Side-chain preferences of a minibinder against an Ltp-like domain protein

The target was a putative host cell surface-exposed lipoprotein from Coriobacteriales containing an Ltp-like helix-turn-helix region; the sequence used may represent one domain of it. Its site was largely helical and rich in aromatic side chains. All structures and binding outcomes described here were computed rather than measured.

Target sequence: MTDWKVTKEATCTETGVREGVCKRCGETIKQETQKKEHTPGDWEIQKDYTISSDGYVTPGVKVQKCKVCGQVLNQQEYTVELTVSQSNALARAASYLDYTSFSYKSLIDQLEFEGFSSEDATFAADHCGADWMVQAEKKARQYMDYSSFSRASLIGQLEFEGFTAEQAAHGADSVGL

Starting binder sequence: MKLTKKEKLKLIMMIQGYLYINGKEPSDEDLEKFVKLVKENKSDDEEIDIDKDELMRLVEKFQ

Predicted complex (target, then binder):
Amino acid sequence: MTDWKVTKEATCTETGVREGVCKRCGETIKQETQKKEHTPGDWEIQKDYTISSDGYVTPGVKVQKCKVCGQVLNQQEYTVELTVSQSNALARAASYLDYTSFSYKSLIDQLEFEGFSSEDATFAADHCGADWMVQAEKKARQYMDYSSFSRASLIGQLEFEGFTAEQAAHGADSVGL
Amino acid sequence: MKLTKKEKLKLIMMIQGYLYINGKEPSDEDLEKFVKLVKENKSDDEEIDIDKDELMRLVEKFQ
Repeated sequence: MTDWKVTKEATCTETGVREGVCKRCGETIKQETQKKEHTPGDWEIQKDYTISSDGYVTPGVKVQKCKVCGQVLNQQEYTVELTVSQSNALARAASYLDYTSFSYKSLIDQLEFEGFSSEDATFAADHCGADWMVQAEKKARQYMDYSSFSRASLIGQLEFEGFTAEQAAHGADSVGL
Repeated sequence: MKLTKKEKLKLIMMIQGYLYINGKEPSDEDLEKFVKLVKENKSDDEEIDIDKDELMRLVEKFQ
């Protein structure tokens, strides 16, 4: 029988080595030892799910990696389902945006007025796909059709609507003010 | 009702959206809710008195 000594420790990515001396012949014997098992970590998000403006959920990806070497051991899709109220709020936001322009805040205000909760109105505004700079352009043109404005008064009106200072300035620029 | 110029213009925009979606004018109760919403934003401008009939006329004029 040979007394074995580990000369290289195995890891989860590399085999180890043990060495022994044959007591009968005196030769050194090297043997490969098996890799250690991976140690699974917690599930972590590699790619988040996304929600399109028409309410389509594209699944995200979560992974479980080895705590020691970082190798991906397991991979799963993950997703959410919209509530009926979320889907309705998002569809209503799309109808409003098809008709006219809004700031982020004013779209939320409009949806809340119809009886959507603050949470569902905010959800719709976050996922409706509006470009708020483009919305500011459209609203600036609409206000210029209603009344005469200076640059300062148009910016003031757009900010009152709920546009940021940057969005309001962009809107004024877009109509030549 | 008493509104600043900024409040009036925002309110007109909100009522136009309401008319488009619902196909009917807001009730007096609905209008009170709209006015409350627009007044949550601060406005330093001078207020003017405007009645519902004048407001709705402006809403229809600028459709």

The minibinder had 63 residues, so every higher residue number below belongs to the target. Initially, its first helix ran from target F160 and Q157, past Y143 and Y146, to Y96 and Y99, while its second helix covered F113. Binder loop residues N41 and S43 met F160, and F62 met Y146. Each candidate was made from the best design so far, called the parent sequence.

1. Introducing K10→Y + G17→V into the binder raised its predicted affinity for the target. Y10 replaced a salt bridge to D109 with a hydrogen bond and packed against S106 and E161 as well as F160. V17 reached Y96, Y99, F102 and Q110, plausibly filling space that glycine had left empty. Although M14 lost its backbone hydrogen bond to Q110, both substitutions were carried forward.

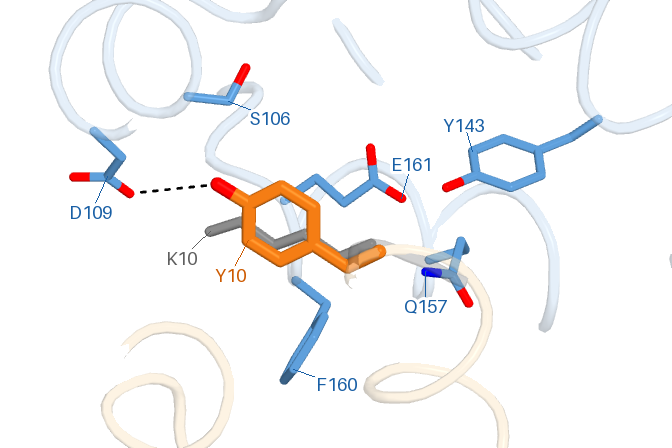
K10→Y near target D109, F160 and E161, with the old side chain gray, the new one orange and target residues blue. The close-ups each come from a single predicted structure, whose polar contacts are dashed; some don't hold up in repeat predictions, and the text doesn't count them.

2. Introduced into the parent sequence, E7→K + M14→D + L37→F + N41→F produced a large loss in predicted binding. Previously, L37 had rested against D109, and N41 had hydrogen-bonded to K105 and the F160 backbone. The candidate could not be placed reliably on the target, so no new contacts were available to explain the loss.

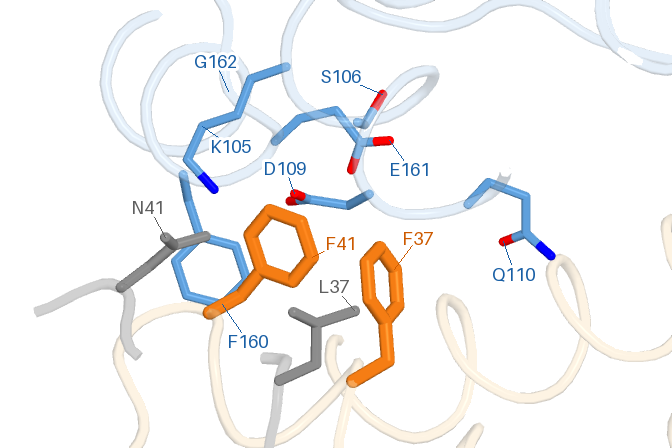
N41→F and L37→F with target K105, D109 and F160.

3. With Y10→K + Q16→V, the binder was expected to bind less tightly. K10 retained F160 but gave up S106, E161 and the hydrogen bond to D109, without recovering the original salt bridge. V16 gained packing against Y99, which apparently did not compensate.

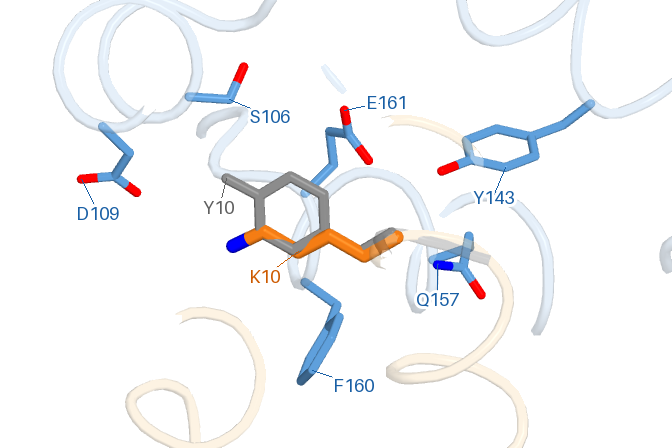
Y10→K with target S106, D109, F160 and E161.

4. Introducing E7→A + L9→E lowered the predicted affinity. A7 still touched F160, while E9 kept Y143, Y146 and Q157 but lost F149. Placing a carboxylate among aromatic rings probably carried a desolvation cost, although the removal of E7 may also have contributed.

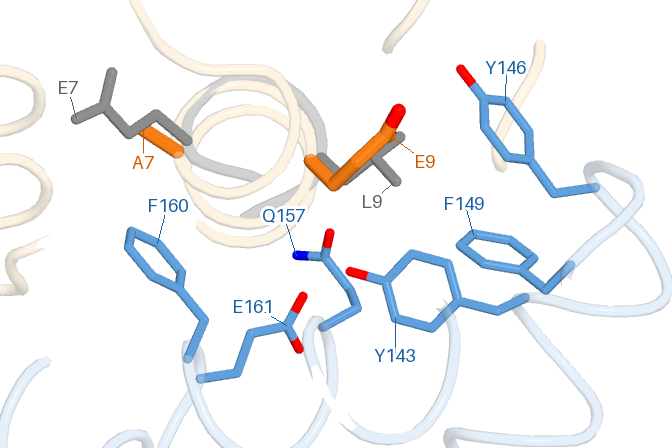
L9→E and E7→A with target Y143, F149 and F160.

5. In the parent sequence, Y20→W + N41→W produced a loss in modelled binding. W20 extended from Y99 to S95 and Y96. W41 stayed against K105 and F160 but formed neither of the asparagine's hydrogen bonds, and binder Y18 lost contact with F113. Added bulk seemed a poor exchange for these interactions.

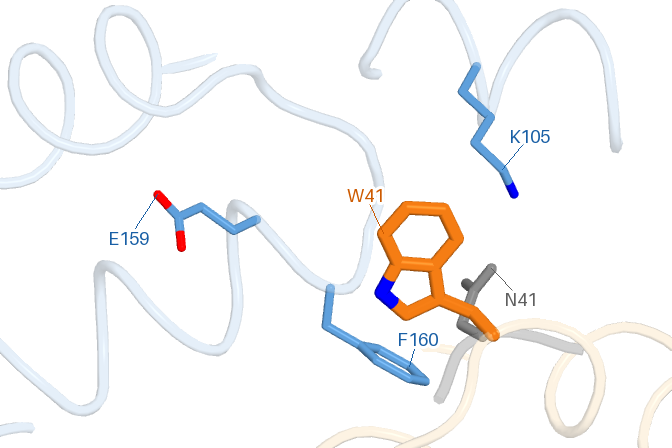
N41→W with target K105, E159 and F160.

6. With L9→Y + F34→M, the binder was expected to bind more tightly. Y9 met the same partners as leucine, namely Y143, Y146, F149 and Q157, and M34 remained on F113. An aromatic ring may have fitted the cluster around position 9 more closely, but the unchanged contacts did not establish a cause. Both substitutions entered the parent sequence.

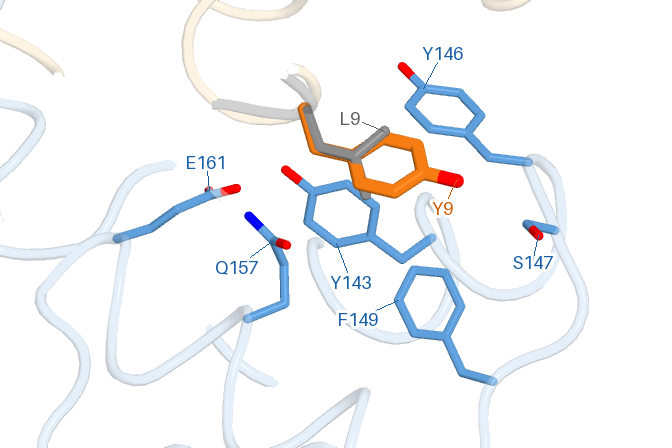
L9→Y with target Y143, Y146, F149 and Q157.

7. Introducing K6→R + K33→M + K42→N + F62→M lowered the computed affinity. R6 and M33 preserved the lysines' contacts, and position 42 went from a marginal contact with F160 to no stable partner. M62 stayed on Y146 without the backbone hydrogen bond, while N41 and S43 ceased to pack against F160. These losses may have outweighed new hydrogen bonds from Y9 to S147 and from Q16 to Q142.

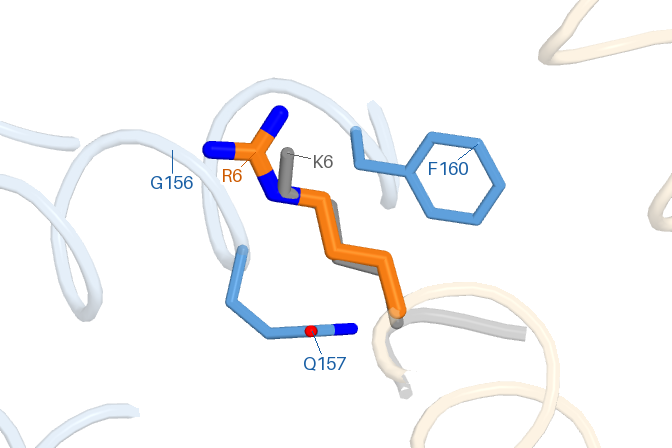
K6→R with target G156, Q157 and F160.

8. Introduced into the parent sequence, Y10→M + Q16→N produced essentially no net change in predicted binding. M10 kept F160 and E161 but lost S106 and the bond to D109; N16, like glutamine, packed against and hydrogen-bonded to Y99. New hydrogen bonds from Y9 to S147 and between L58 and Y146 may have offset the losses. The parent sequence was retained.

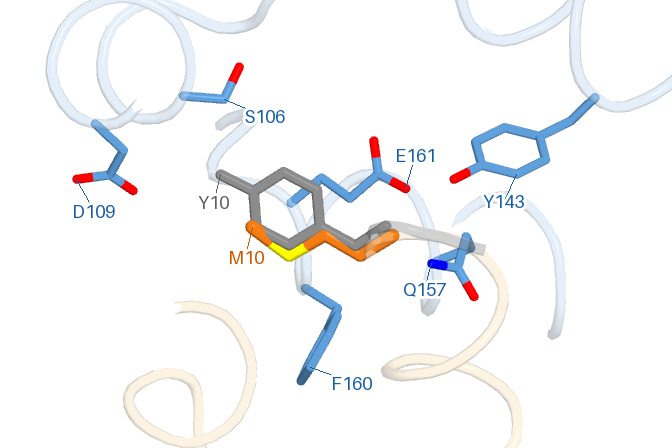
Y10→M with target S106, D109, F160 and E161.

9. With Y20→F + I21→V, the binder was expected to bind about as tightly. F20 still lay against Y99 and V21 against Y96, suggesting that neither the tyrosine hydroxyl nor the extra carbon of isoleucine mattered much there. Neither substitution was adopted.

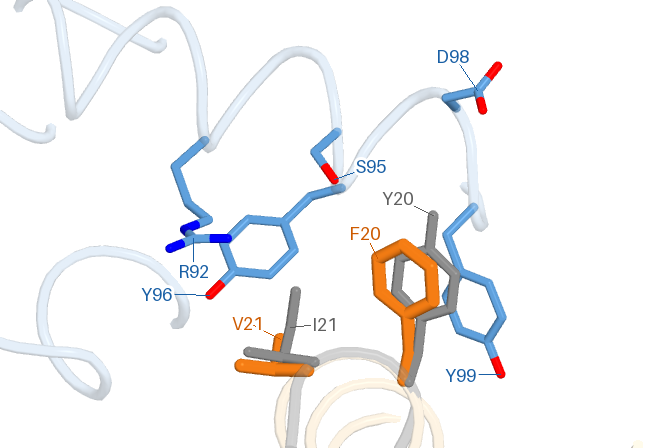
Y20→F and I21→V with target Y96 and Y99.

10. Introducing E7→K + Y9→L + Y10→F + F62→M sharply lowered the predicted affinity. L9 lost Y146 and F149, F10 lacked the hydroxyl that had bonded to D109, and M62 lost the backbone hydrogen bond to Y146. K7 still touched F160, but N41 lost both its hydrogen bonds. The damage was too dispersed to assign to one substitution.

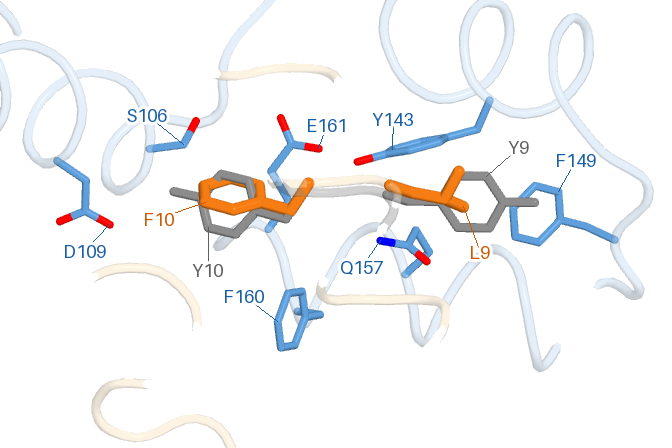
Y10→F and Y9→L with target D109, Y143, F149 and F160.

11. In the parent sequence, Y10→K + M14→F + I21→R + F62→V produced little net change in modelled binding. K10 kept only F160, and V62 touched Y146 without the backbone hydrogen bond. However, F14 added Q110 to its contact with F113, and R21 stayed on Y96 while forming a salt bridge with E114, albeit near the positively charged R92. Gains and losses apparently balanced, and the candidate was not kept.

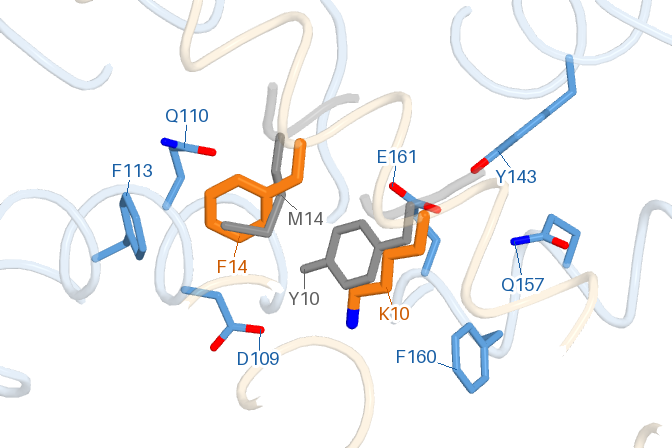
Y10→K and M14→F with target D109, Q110, F113 and F160.

12. With Y10→F + M14→G + K33→L + M34→D, the binder was expected to bind far less tightly. Positions 14, 33 and 34 had all packed against F113; now G14 had no stable contact, and L33 and D34 only grazed the ring. F10 again lacked the bond to D109. Uncovering F113 was a plausible cause, and glycine may also have destabilized the first helix.

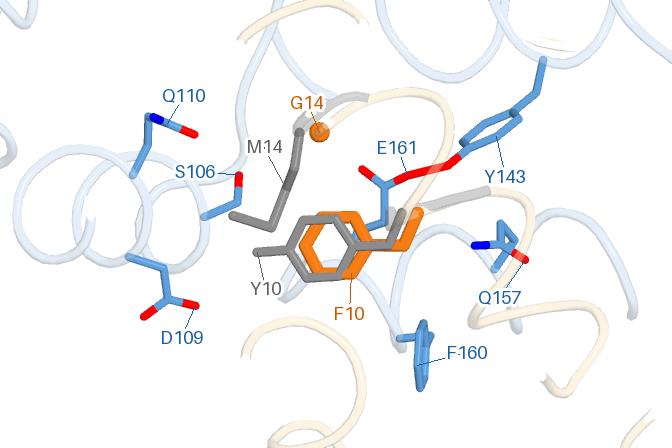
Y10→F and M14→G with target D109, Q110 and F160.

13. Introducing E7→K + Y9→R greatly lowered the computed affinity. R9 gained a hydrogen bond to Q157 but lost Y146, while K7 remained on F160. Loop contacts also shifted, as N41 lost its bond to K105 and K42 paired with D109. Added positive charge on an already lysine-rich stretch of the binder may have been unfavorable.

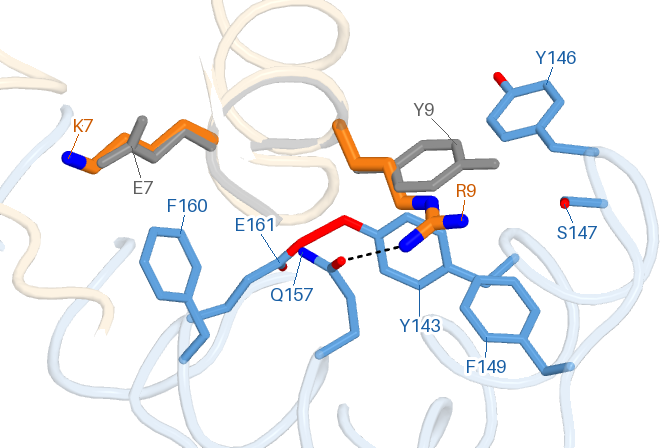
Y9→R and E7→K with target Y146, Q157 and F160.

14. Introduced into the parent sequence, K6→F + I21→V produced no appreciable change in predicted binding. F6 reproduced the lysine's packing against G156, Q157 and F160 and its backbone hydrogen bond to Q157, while V21 kept Y96. A charge at position 6 therefore seemed dispensable. The parent sequence stood.

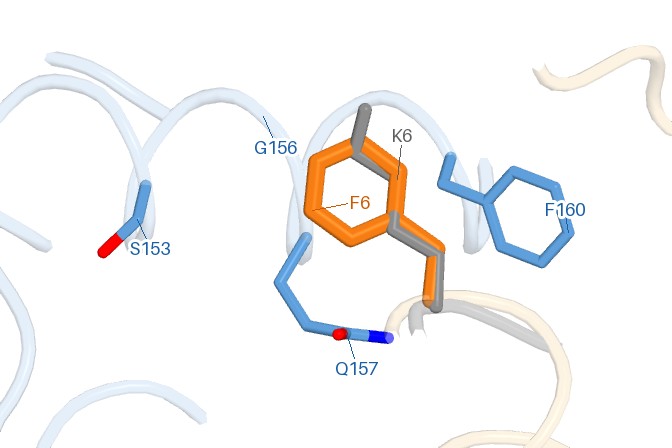
K6→F with target G156, Q157 and F160.

15. With K6→L + E7→Q, the binder was expected to bind much less tightly. L6 kept Q157 and F160 but lost G156. Q7 remained on F160, whereas binder V38 and S43 lost contact with it. These modest changes did not fully explain so large a decline, although replacing E7 had once more accompanied a loss.

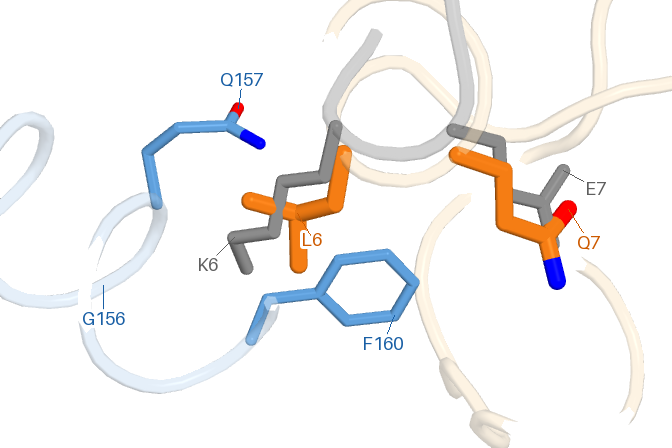
K6→L and E7→Q with target G156, Q157 and F160.

16. Introducing I12→M + K33→R + M34→L + F62→L raised the predicted affinity. M12 reached Y146, where isoleucine had made no stable contact, and R33 added a hydrogen bond to the F113 backbone while L34 preserved packing on that residue. L62 stayed on Y146 without its backbone hydrogen bond, but L58 gained one there, and Q16 bonded to Q142. Fuller engagement of these two aromatic residues probably helped, and all four substitutions were carried forward.

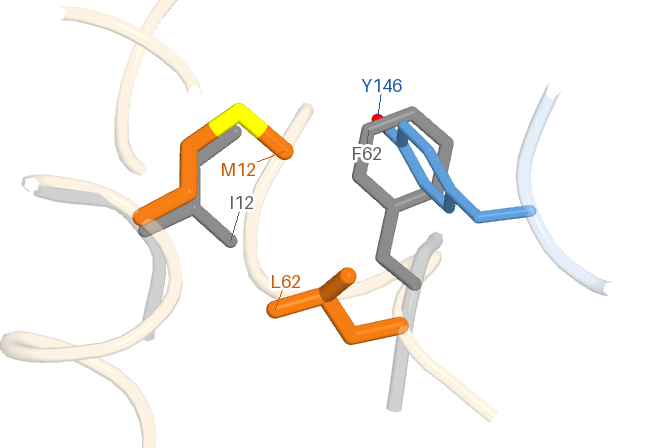
F62→L and I12→M with target Y146.

17. In the parent sequence, V17→K + S43→I + K61→Y + L62→W produced a large loss in modelled binding. K17 lost Y96, gained T100 and brought its charge close to target K139, a likely source of repulsion. Y61 also gave up contact with Y146, whereas I43 and W62 retained F160 and Y146, respectively.

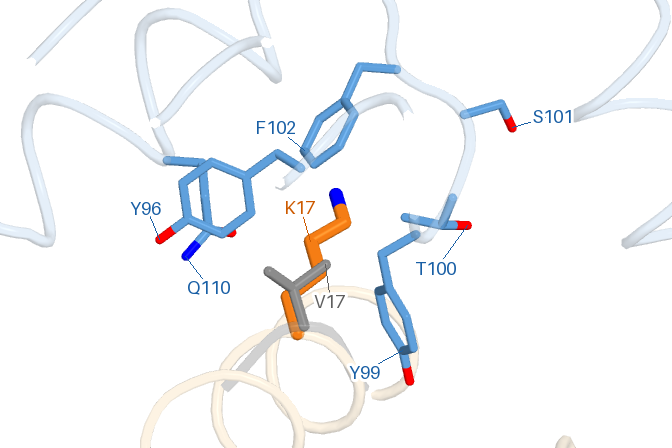
V17→K with target Y96, T100, F102 and Q110.

18. With V17→L + Q63→R, the binder was expected to bind less tightly. L17 kept the valine's partners and added Y99, while R63 lost a marginal contact with that residue. Both the L58 backbone hydrogen bond and the K61 packing at Y146 disappeared. The larger leucine may have shifted the binder, or R63 may have disturbed its C-terminal end.

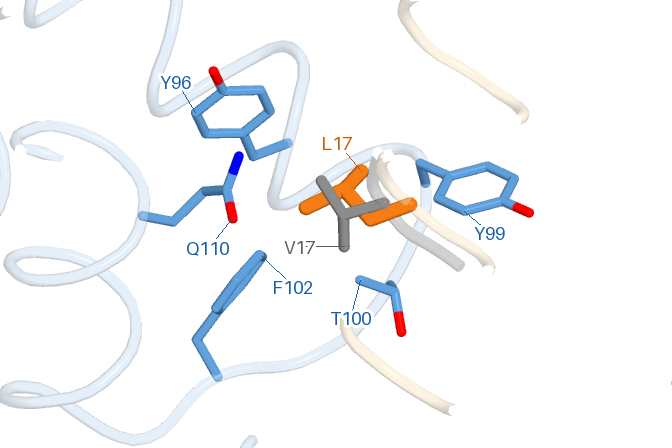
V17→L with target Y96, Y99, F102 and Q110.

Candidate 16 was the best design overall, with a confidently modelled interface and far better predicted binding than the start. It carried L9→Y + K10→Y + I12→M + G17→V + K33→R + F34→L + F62→L.

Final binder sequence: MKLTKKEKYYLMMMIQVYLYINGKEPSDEDLERLVKLVKENKSDDEEIDIDKDELMRLVEKLQ

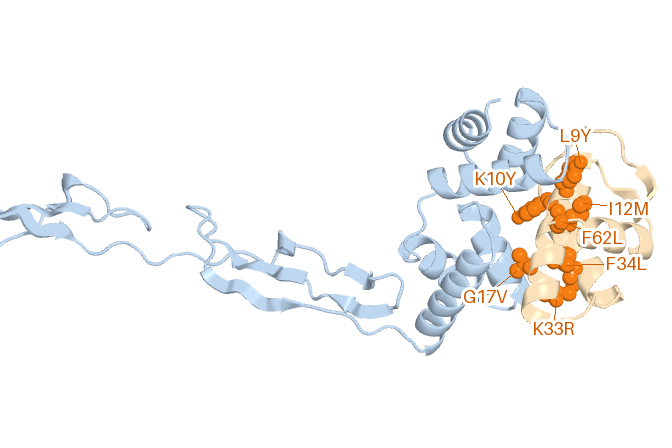
The whole final complex, with the target pale blue, the binder pale orange and side chains that differ from the start as orange spheres.

Because substitutions were always tested together, preferences at single positions remained inferences. The predictions favored an interface carried by the first helix, with tyrosine at position 9 among target Y143, Y146 and F149, and compact, nonpolar valine at 17 against Y96, F102 and Q110. At position 10 they favored tyrosine spanning D109 and F160, although methionine and lysine were tolerated when other contacts were gained. Target F113 was best served by arginine at 33 and a nonpolar side chain at 34, and Y146 by methionine at 12, lysine at 61 and leucine at 62. Asparagine at 41 supplied a hydrogen bond to the F160 backbone, while positions 6, 20 and 21 accepted some variation.

The predictions also favored keeping E7, since every candidate that replaced it fared worse, for reasons its contacts did not reveal. They disfavored combinations that placed charge at positions 9 or 17, enlarged V17, put a bulky aromatic residue at 41, or stripped the nonpolar packing from target F113.